# Antibody substitutions at the surface of a winged helix-turn-helix regulator

The surface this antibody covers is a patch of helices and loops, mixing charged side chains with small nonpolar ones and exposed backbone. It belongs to a winged helix-turn-helix transcriptional regulator from Actinomycetes, and the binder is an Fv, a pair of heavy-chain and light-chain variable domains.

Target sequence: MIDPESAVPVYKQVARALRERIDDGRLQPGRPLPSELHLQQEFGVARDTVRRAIGHLAELGLVHTVPGRGTFVRAGHHVIDARPGMRVFARKASEAERARFDLSEGAFMLVAEAAGGEVEAWPAESAEVRIPE

Starting binder: VH: DVQLQESGPSLVKPSQTLSLTCSVTGDSISKNAWSWIRKFPGNRLEYMGYVYNPRDKHYNPSLKSRISITRDTSKNQYYLDLNSVTTEDTATYYCANDSLDYWGQGTLVTVSA VL: DIVLTQSPATLSVTPGNSVSLSCRASQSVISFLHWYQQKSHESPRLLIKYASERESGIPSRFRGRGRGTRFRLSINSVETEDFGMYFCQQSMETPYTFGGGTKLEIK

The predicted pose of the binder on its target:
């Protein structure tokens, strides 16, 4: 809830609320934030206030903005639990994946394909495969 | 296509209230935040404040006890009131949107006895 | 308040040459730094928003760069229409503030 009487600037209050959602998993790594318009409506603030809040989160390393595609929660470390029948392999990230995950040209994705055909891909630089006992 | 136009007196006596109107065409004022800026003799620009709603507004602390920015959505206008003016408030006054990419033409207000 | 310091105060240039204008912020404004041109008896005109994004209709000879506290506006091959005042402005913290300006004049 935004407190206009607080000593904390309104944009930082918006940023704090979004950070809490990142920290508690309501906004998951690699997924987009709600649109600027949605955030304006939700918090009752001007567009520039939302933009300042997002800029603050980006400076803290929590989000990344891709022109024309939106703002994404930065991917953190991810653990893939290996299972019998799973295929794990690397491939180059697509242009869309590099934009979404803020990856350099030439970056690789680690891909896990379950026996049932489900596929999960994560940036190789921040992924780990865990082989269970 | 947003256009802004300032109107109001060009001469105000010291201790009176300076009152200006900004008329906006091409967009509804209820959808954006709106600003007042002034330019003093000698080319110094000062951001005066903005209003979006009671939860998201700000007045420059140097002006906070003297300034009020209000709006009338039925007329698509917003207003500047600056109380207790002195000759130091002589400036060209501009209205603008929140991103400052649309500006009015500016109106020179002289504060003189 | 965030103080924006522009340098030089005056820049004399022969048309066709390139110039660079400096804006330094007293604390980080991230990329919330904008550049305006103002000619005599005109309203300020937005040139560059968010440090590096040219506003629609602005010639490609205008380029902005920077992040944090140090920003530059470059004008490649200055044309006679480019002479006037240039201001930087930050929108990171209220009150928003402007730099003192750089006057670009013919040499």
């Amino acid at each position: 809830m935004i407190d206009p009487e607080s000593a904390v600037p309104v944009y930082k209050q918006v940023a704090r609320a979004l950070r809490e959602r990142i920290d508690d998993g309501r906004l998951q790594p690699g997924r987009p934030l709600p649109s600027e318009l949605h955030l304006q409506q939700e918090f009752g603030v001007a567009r520039d206030t939302v933009r300042r809040a997002i800029g603050h989160l980006a400076e803290l390393g929590l989000v990344h903005t891709v022109p024309g595609r939106g703002t994404f929660v930065r991917a953190g470390h991810h653990v893939i639990d290996a299972r019998p029948g799973m295929r794990v392999f690397a491939r180059k990230a697509s242009e869309a994946e590099r934009a979404r995950f803020d990856l350099s040209e030439g970056a690789f994705m680690l891909v896990a394909e379950a026996a049932g055909g489900e596929v999960e891909a994560w940036p190789a630089e921040s992924a780990e495969v865990r082989i269970p006992e | 296509d947003v256009q802004l136009q300032e109107s109001g007196p060009s001469l105000v006596k010291p201790s009176q209230t300076l009152s200006l109107t900004c008329s906006v065409t091409g967009d509804s004022i209820s959808k954006n935040a709106w600003s007042w800026i002034r330019k003093f003799p000698g080319n110094r620009l000062e951001y005066m404040g903005y209003v979006y709603n009671p939860r998201d507004k700000h007045y420059n602390p140097s002006l906070k006890s003297r300034i009020s920015i209000t709006r009338d959505t039925s007329k698509n206008q917003y207003y500047l009131d600056l109380n207790s003016v002195t000759t130091e408030d002589t400036a060209t006054y501009y209205c603008a949107n929140d991103s400052l990419d649309y500006w009015g033409q500016g109106t020179l207000v002289t504060v003189s006895a | 308040d965030i103080v924006l310091t522009q340098s030089p105060a005056t820049l004399s240039v022969t048309p066709g040459n390139s110039v660079s204008l400096s804006c330094r912020a007293s604390q980080s404004v991230i990329s919330f730094l904008h550049w305006y041109q103002q000619k005599s008896h005109e309203s300020p005109r937005l040139l560059i928003k968010y440090a590096s994004e040219r506003e629609s209709g602005i010639p490609s000879r205008f380029r902005g760069r920077g992040r944090g506290t140090r920003f530059r506006l470059s004008i490649n091959s200055v044309e006679t229409e480019d002479f006037g005042m240039y201001f930087c402005q930050q929108s990171m913290e209220t009150p928003y503030t402007f730099g003192g300006g750089t006057k670009l004049e013919i040499k």

Residues are numbered sequentially along each chain, not by an antibody numbering scheme. All structures here are computer models, and all binding outcomes are predictions drawn from them rather than measurements.

At the start, heavy-chain CDR-H2 lies against the target's G44–A46 loop and T49. The light chain meets the target's Y11 and the helix running from D48 to E59. Each step makes one substitution in the parent sequence, meaning the best design up to that point.

## Step 1: heavy-chain Y50→E

Heavy-chain Y50, in CDR-H2, only grazes the target's T49 and R52. Is the Y50→E variant predicted to bind more tightly or more loosely than the parent sequence?

Much more loosely, and it is set aside. The model cannot place the variant reliably on the target. Glutamate might seem a natural partner for R52, and the old contacts are too faint to explain the loss. The ring may help support the binder's own loops.

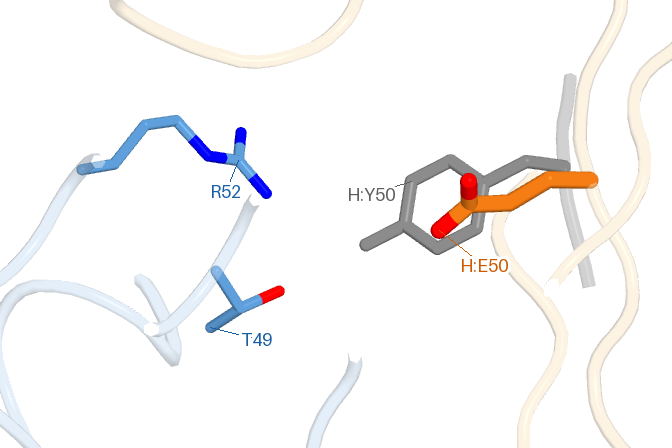
Heavy-chain Y50→E is laid onto the parent sequence's pose near target T49 and R52, with the old side chain gray, the new one orange and target residues blue. Only one of the repeated predictions is pictured each time, with dashes for its possible hydrogen bonds; the text counts only contacts that most of the models share.

## Step 2: light-chain Y96→G

Light-chain Y96, in CDR-L3, rests against the target's R52. Is the Y96→G variant predicted to bind more strongly?

No, it appears to bind more weakly, so tyrosine stays. No dependable binding arrangement emerges. Glycine has no side chain, which probably deprives the arginine of a broad surface to lie against.

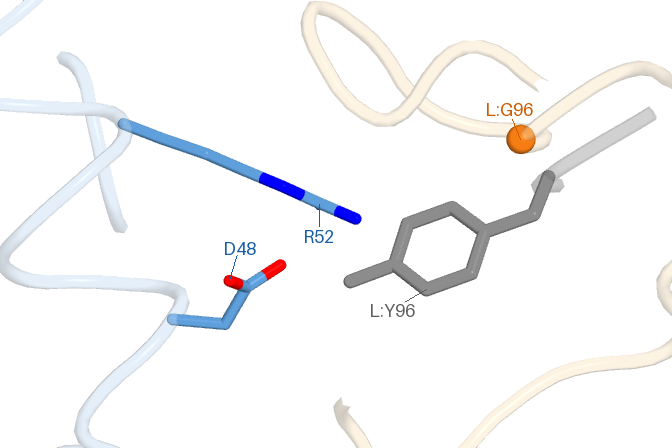
Light-chain Y96→G is shown with target D48 and R52.

## Step 3: heavy-chain Y52→V

Heavy-chain Y52, in CDR-H2, packs against the target's V45 and A46. How does Y52→V stack up against the parent sequence on predicted binding?

Far behind it, and the substitution is dropped. The modelled complex is too uncertain to read contacts from. Valine is hydrophobic but short and branched, so it likely cannot cover these small nonpolar residues as a flat ring does.

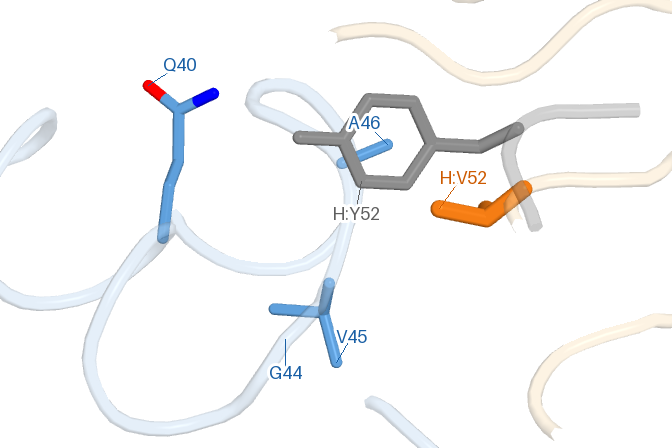
Heavy-chain Y52→V is shown with target Q40, G44, V45 and A46.

## Step 4: heavy-chain D56→N

Heavy-chain D56, in CDR-H2, touches the target's V45 and hydrogen-bonds to T49 and the backbone of A46. Is D56→N expected to leave the target bound more firmly?

No, much less firmly, and aspartate is retained. The variant's position on the target is unresolved. Asparagine is nearly the same size, but it removes the charge and swaps an accepting oxygen for a donating NH2. A site offering a backbone NH and a hydroxyl plausibly prefers the carboxylate.

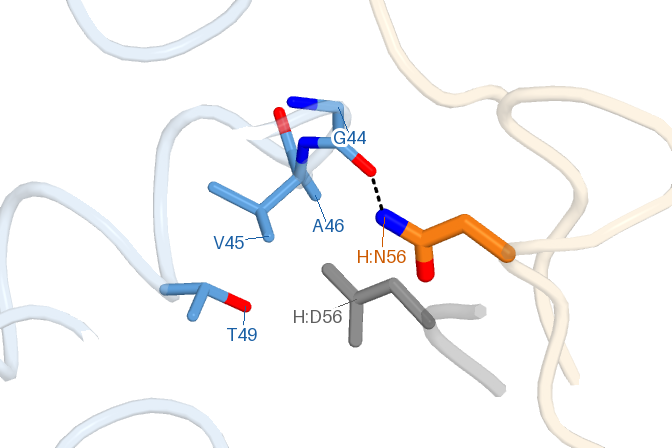
Heavy-chain D56→N is shown with target G44, V45, A46 and T49.

## Step 5: light-chain F32→A

Light-chain F32, in CDR-L1, lies across the target's R51, R52 and G55. Is the F32→A variant predicted to be worse at binding than the parent sequence?

Yes, far worse, so it goes no further. The model offers no trustworthy placement. Glycine leaves an opening on a helix surface where a ring can settle beside the arginine side chains, and alanine presumably leaves that space empty.

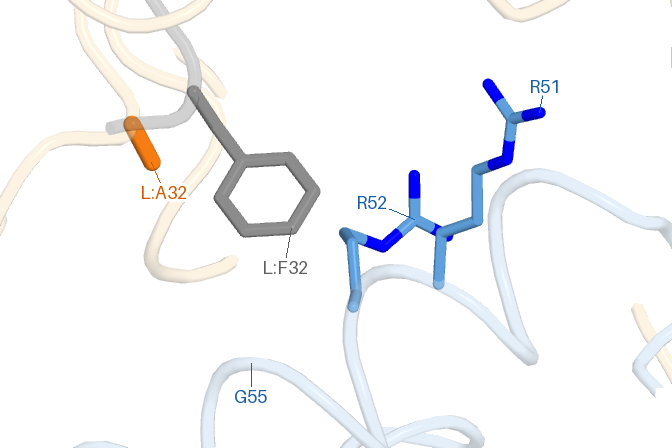
Light-chain F32→A is shown with target R51, R52 and G55.

## Step 6: heavy-chain P54→A

Heavy-chain P54, in CDR-H2, makes only glancing contact with the target's P4. Does P54→A improve or worsen predicted binding?

It improves it, and A54 joins the parent sequence. Alanine brushes P4 just as lightly, so the contacts do not explain the gain. Releasing proline's backbone constraint may let neighboring heavy-chain Y52, N53 and D56 settle more comfortably against the target.

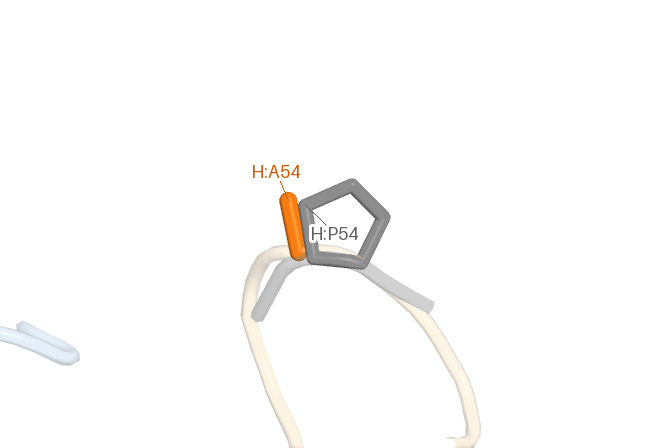
Heavy-chain P54→A is shown with no target residue close enough to be drawn.

## Step 7: light-chain S91→R

Light-chain S91, in CDR-L3, is at the edge of contact with the target's R52. With S91→R, is the computed binding tighter or looser than that of the parent sequence?

Tighter, and R91 is carried forward. The arginine forms a salt bridge with the target's D48, and the backbone of light-chain M92 gains a hydrogen bond to target R52. A long, positive side chain probably suits this spot because D48 otherwise faces a like charge, heavy-chain D98.

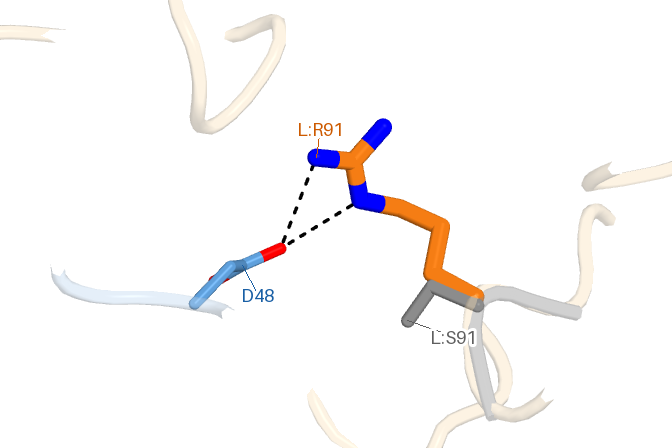
Light-chain S91→R is shown with target D48.

## Step 8: light-chain Y96→Q

In the current parent sequence, light-chain Y96 both packs against the target's R52 and hydrogen-bonds to it. Does the model predict stronger binding for Y96→Q?

No, it predicts weaker binding, and tyrosine remains. Glutamine keeps no consistent contact with the target, although it can form hydrogen bonds. Together with the glycine result, this suggests that the position needs a rigid ring, which provides packing and holds a polar group in place.

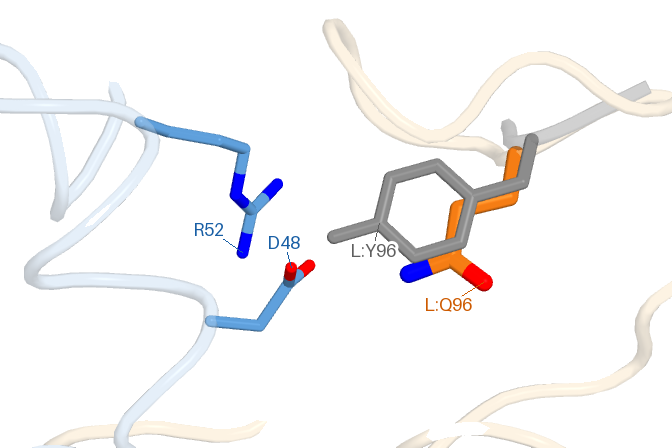
Light-chain Y96→Q is shown with target D48 and R52.

## Step 9: light-chain E93→I

Light-chain E93, in CDR-L3, lies against the target's Y11 and hydrogen-bonds to it. Where does E93→I stand relative to the parent sequence on predicted binding?

A long way behind, so it is not adopted. The model settles on no convincing complex. Isoleucine could in principle pack against a tyrosine, but it cannot accept a hydrogen bond from the hydroxyl, and that bond likely matters here.

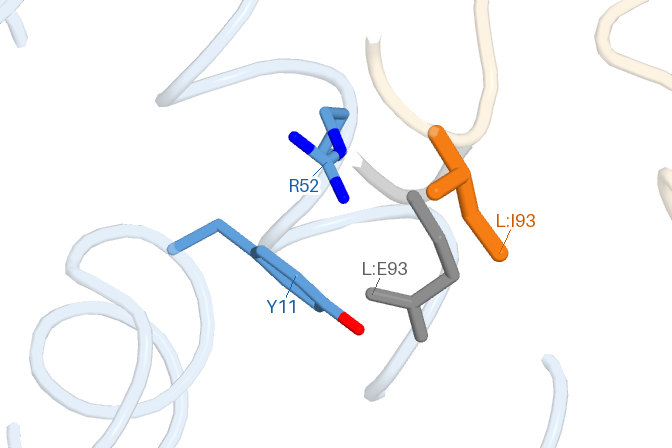
Light-chain E93→I is shown with target Y11 and R52.

## Step 10: light-chain T94→D

Light-chain T94, in CDR-L3, just brushes the target's R52. Does T94→D leave the target held more firmly in the model than the parent sequence does?

Yes, more firmly, and D94 enters the parent sequence alongside heavy-chain A54 and light-chain R91. The aspartate makes a salt bridge with R52, and heavy-chain Y50 now hydrogen-bonds to the same arginine. The added negative charge seems to secure R52 where both chains can engage it.

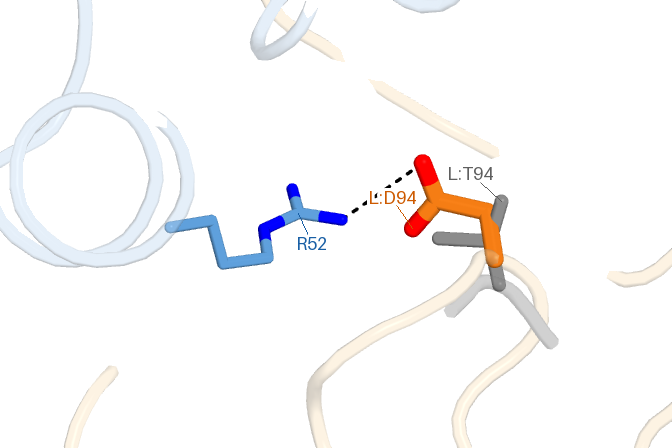
Light-chain T94→D is shown with target R52.

## Step 11: light-chain I30→N

Light-chain I30, in CDR-L1, packs against the target's E59. Is the I30→N variant expected to bind less well than the parent sequence?

Yes, it comes out worse, and isoleucine is kept. Asparagine gives up the packing on E59 and instead hydrogen-bonds to the backbone of target G55. That bond may do little more than replace one to water, making it poor compensation for the lost nonpolar contact.

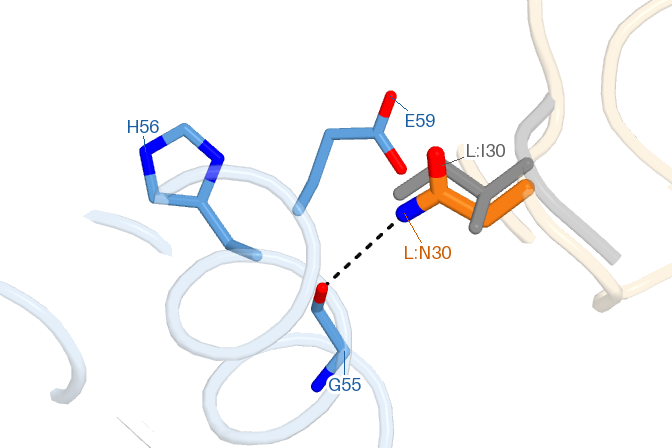
Light-chain I30→N is shown with target G55, H56 and E59.

## Step 12: light-chain R91→H

Light-chain R91 holds a salt bridge with the target's D48. Is R91→H predicted to help or harm binding?

It harms it greatly, so arginine stays. Histidine touches D48 without forming the salt bridge, and heavy-chain D98 again sits close to that target aspartate. Being shorter and mostly uncharged at neutral pH, histidine probably leaves the repulsion between these acids unrelieved.

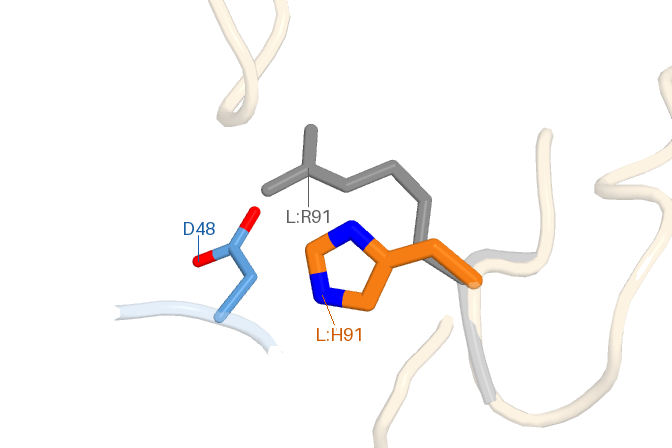
Light-chain R91→H is shown with target D48.

## Step 13: light-chain R91→T

The parent sequence still pairs light-chain R91 with the target's D48. Should R91→T, by prediction, bind more tightly or more loosely?

More loosely, and it is discarded. Threonine loses the salt bridge and only skims target R52, as the original serine did. Serine, histidine and threonine all trail arginine, pointing to a need for reach and positive charge. Histidine's larger penalty may come from pressing a ring against D48 without balancing its charge.

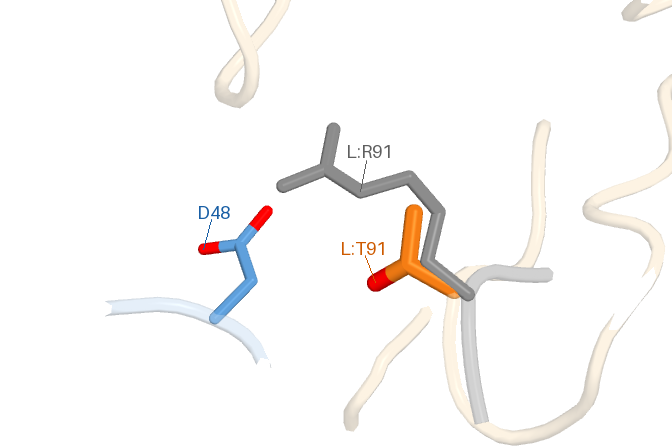
Light-chain R91→T is shown with target D48.

## Step 14: light-chain F32→L

The ring of light-chain F32 continues to cover the target's R51, R52 and G55. Is stronger binding predicted for F32→L?

No, binding appears much weaker, and the parent sequence stands. Leucine has no lasting contact with the target. Light-chain Y50 picks up packing on R51, but heavy-chain Y50 loses its hydrogen bond to R52 and light-chain E93 stops packing on Y11. Hydrophobicity alone seems insufficient, and the flat ring may help seat the wider interface.

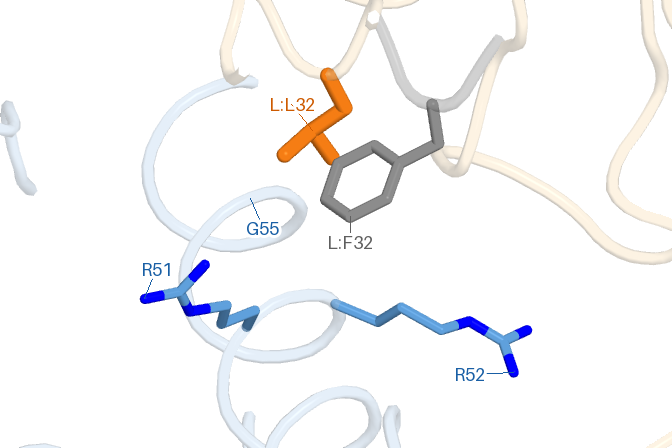
Light-chain F32→L is shown with target R51, R52 and G55.

## Step 15: light-chain F32→T

Light-chain F32 sits over the target's G55, beside R51 and R52. How does F32→T compare with the parent sequence in computed binding?

It falls far behind, and phenylalanine is retained. The variant cannot be positioned with any confidence. Threonine is small and polar, and like alanine and leucine it lacks the aromatic face that these arginines probably favor.

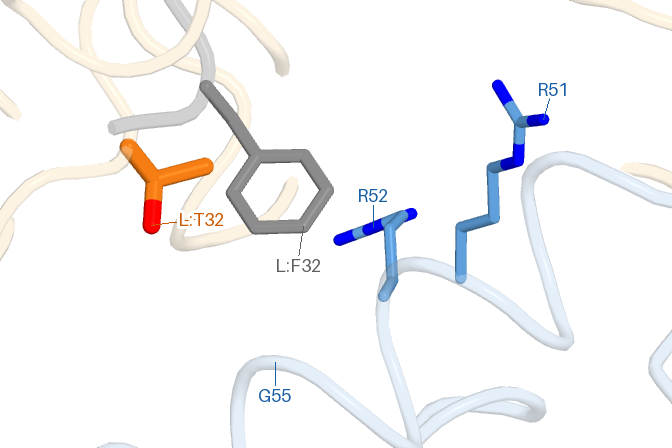
Light-chain F32→T is shown with target R51, R52 and G55.

## Step 16: light-chain E93→Y

Light-chain E93 retains its packing and hydrogen bond with the target's Y11. Is the target predicted to be bound more firmly after E93→Y?

No, far less firmly, so glutamate stays. The new tyrosine only grazes target Y11 and R52. Light-chain M92 gains packing on target H56, while heavy-chain Y50 loses its hydrogen bond to R52. Neither isoleucine nor tyrosine replaces glutamate, suggesting that Y11 is best met by a slender, negatively charged acceptor.

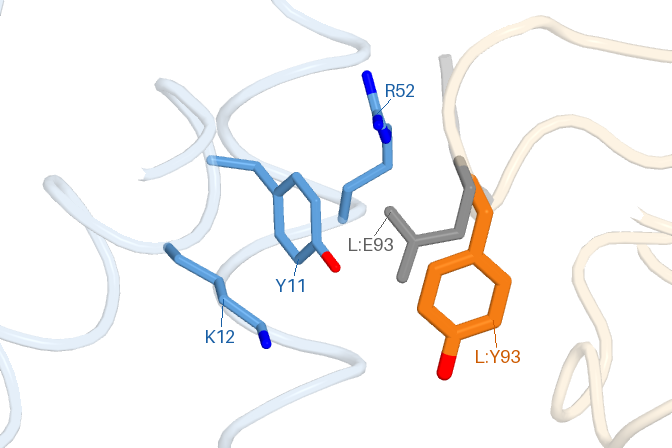
Light-chain E93→Y is shown with target Y11, K12 and R52.

## The resulting design and what the target wants

The best design is the one reached in step 10, combining heavy-chain P54→A with light-chain S91→R and T94→D. It is predicted to bind far better than the starting antibody, and its interface is modelled with confidence.

Final binder: VH: DVQLQESGPSLVKPSQTLSLTCSVTGDSISKNAWSWIRKFPGNRLEYMGYVYNARDKHYNPSLKSRISITRDTSKNQYYLDLNSVTTEDTATYYCANDSLDYWGQGTLVTVSA VL: DIVLTQSPATLSVTPGNSVSLSCRASQSVISFLHWYQQKSHESPRLLIKYASERESGIPSRFRGRGRGTRFRLSINSVETEDFGMYFCQQRMEDPYTFGGGTKLEIK

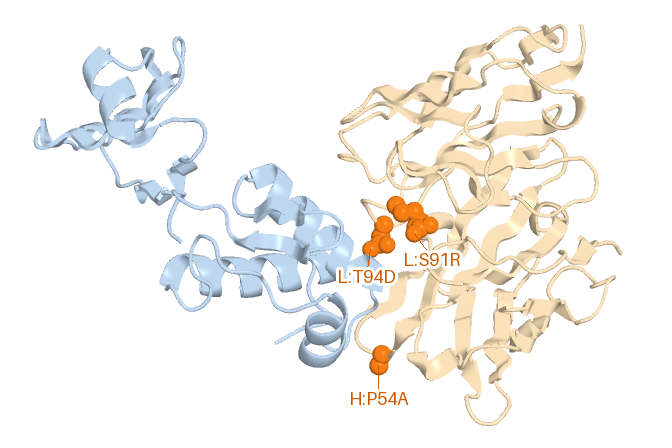
The whole final complex is shown with the target pale blue, the binder pale orange and the side chains that differ from the start as orange spheres.

On the target's D48–E59 helix, the predictions favor matched charges supported by aromatic rings. Light-chain 91 wants arginine for D48, and light-chain 94 wants aspartate for R52. Light-chain F32 covers R51, R52 and G55, while light-chain Y96 packs on R52 and hydrogen-bonds to it and to D48. Heavy-chain 50 does much better as tyrosine than as glutamate, so an acid near R52 is not automatically useful. At target E59, nonpolar light-chain I30 is preferred to asparagine. Light-chain framework residue R67 also forms a salt bridge there, though its contribution is untested.

Along the target's G44–A46 loop and T49, the predictions favor a ring at heavy-chain 52 and a carboxylate at heavy-chain 56, with alanine rather than proline at heavy-chain 54. At target Y11, they favor glutamate at light-chain 93.

The changes to avoid, on these predictions, are trading the interface rings for smaller or non-aromatic side chains, neutralizing heavy-chain D56 or light-chain R91 or E93, and giving up the packing of light-chain I30 for a hydrogen bond. The predicted gains all come from positions that initially make little contact with the target, with the established contact residues left in place.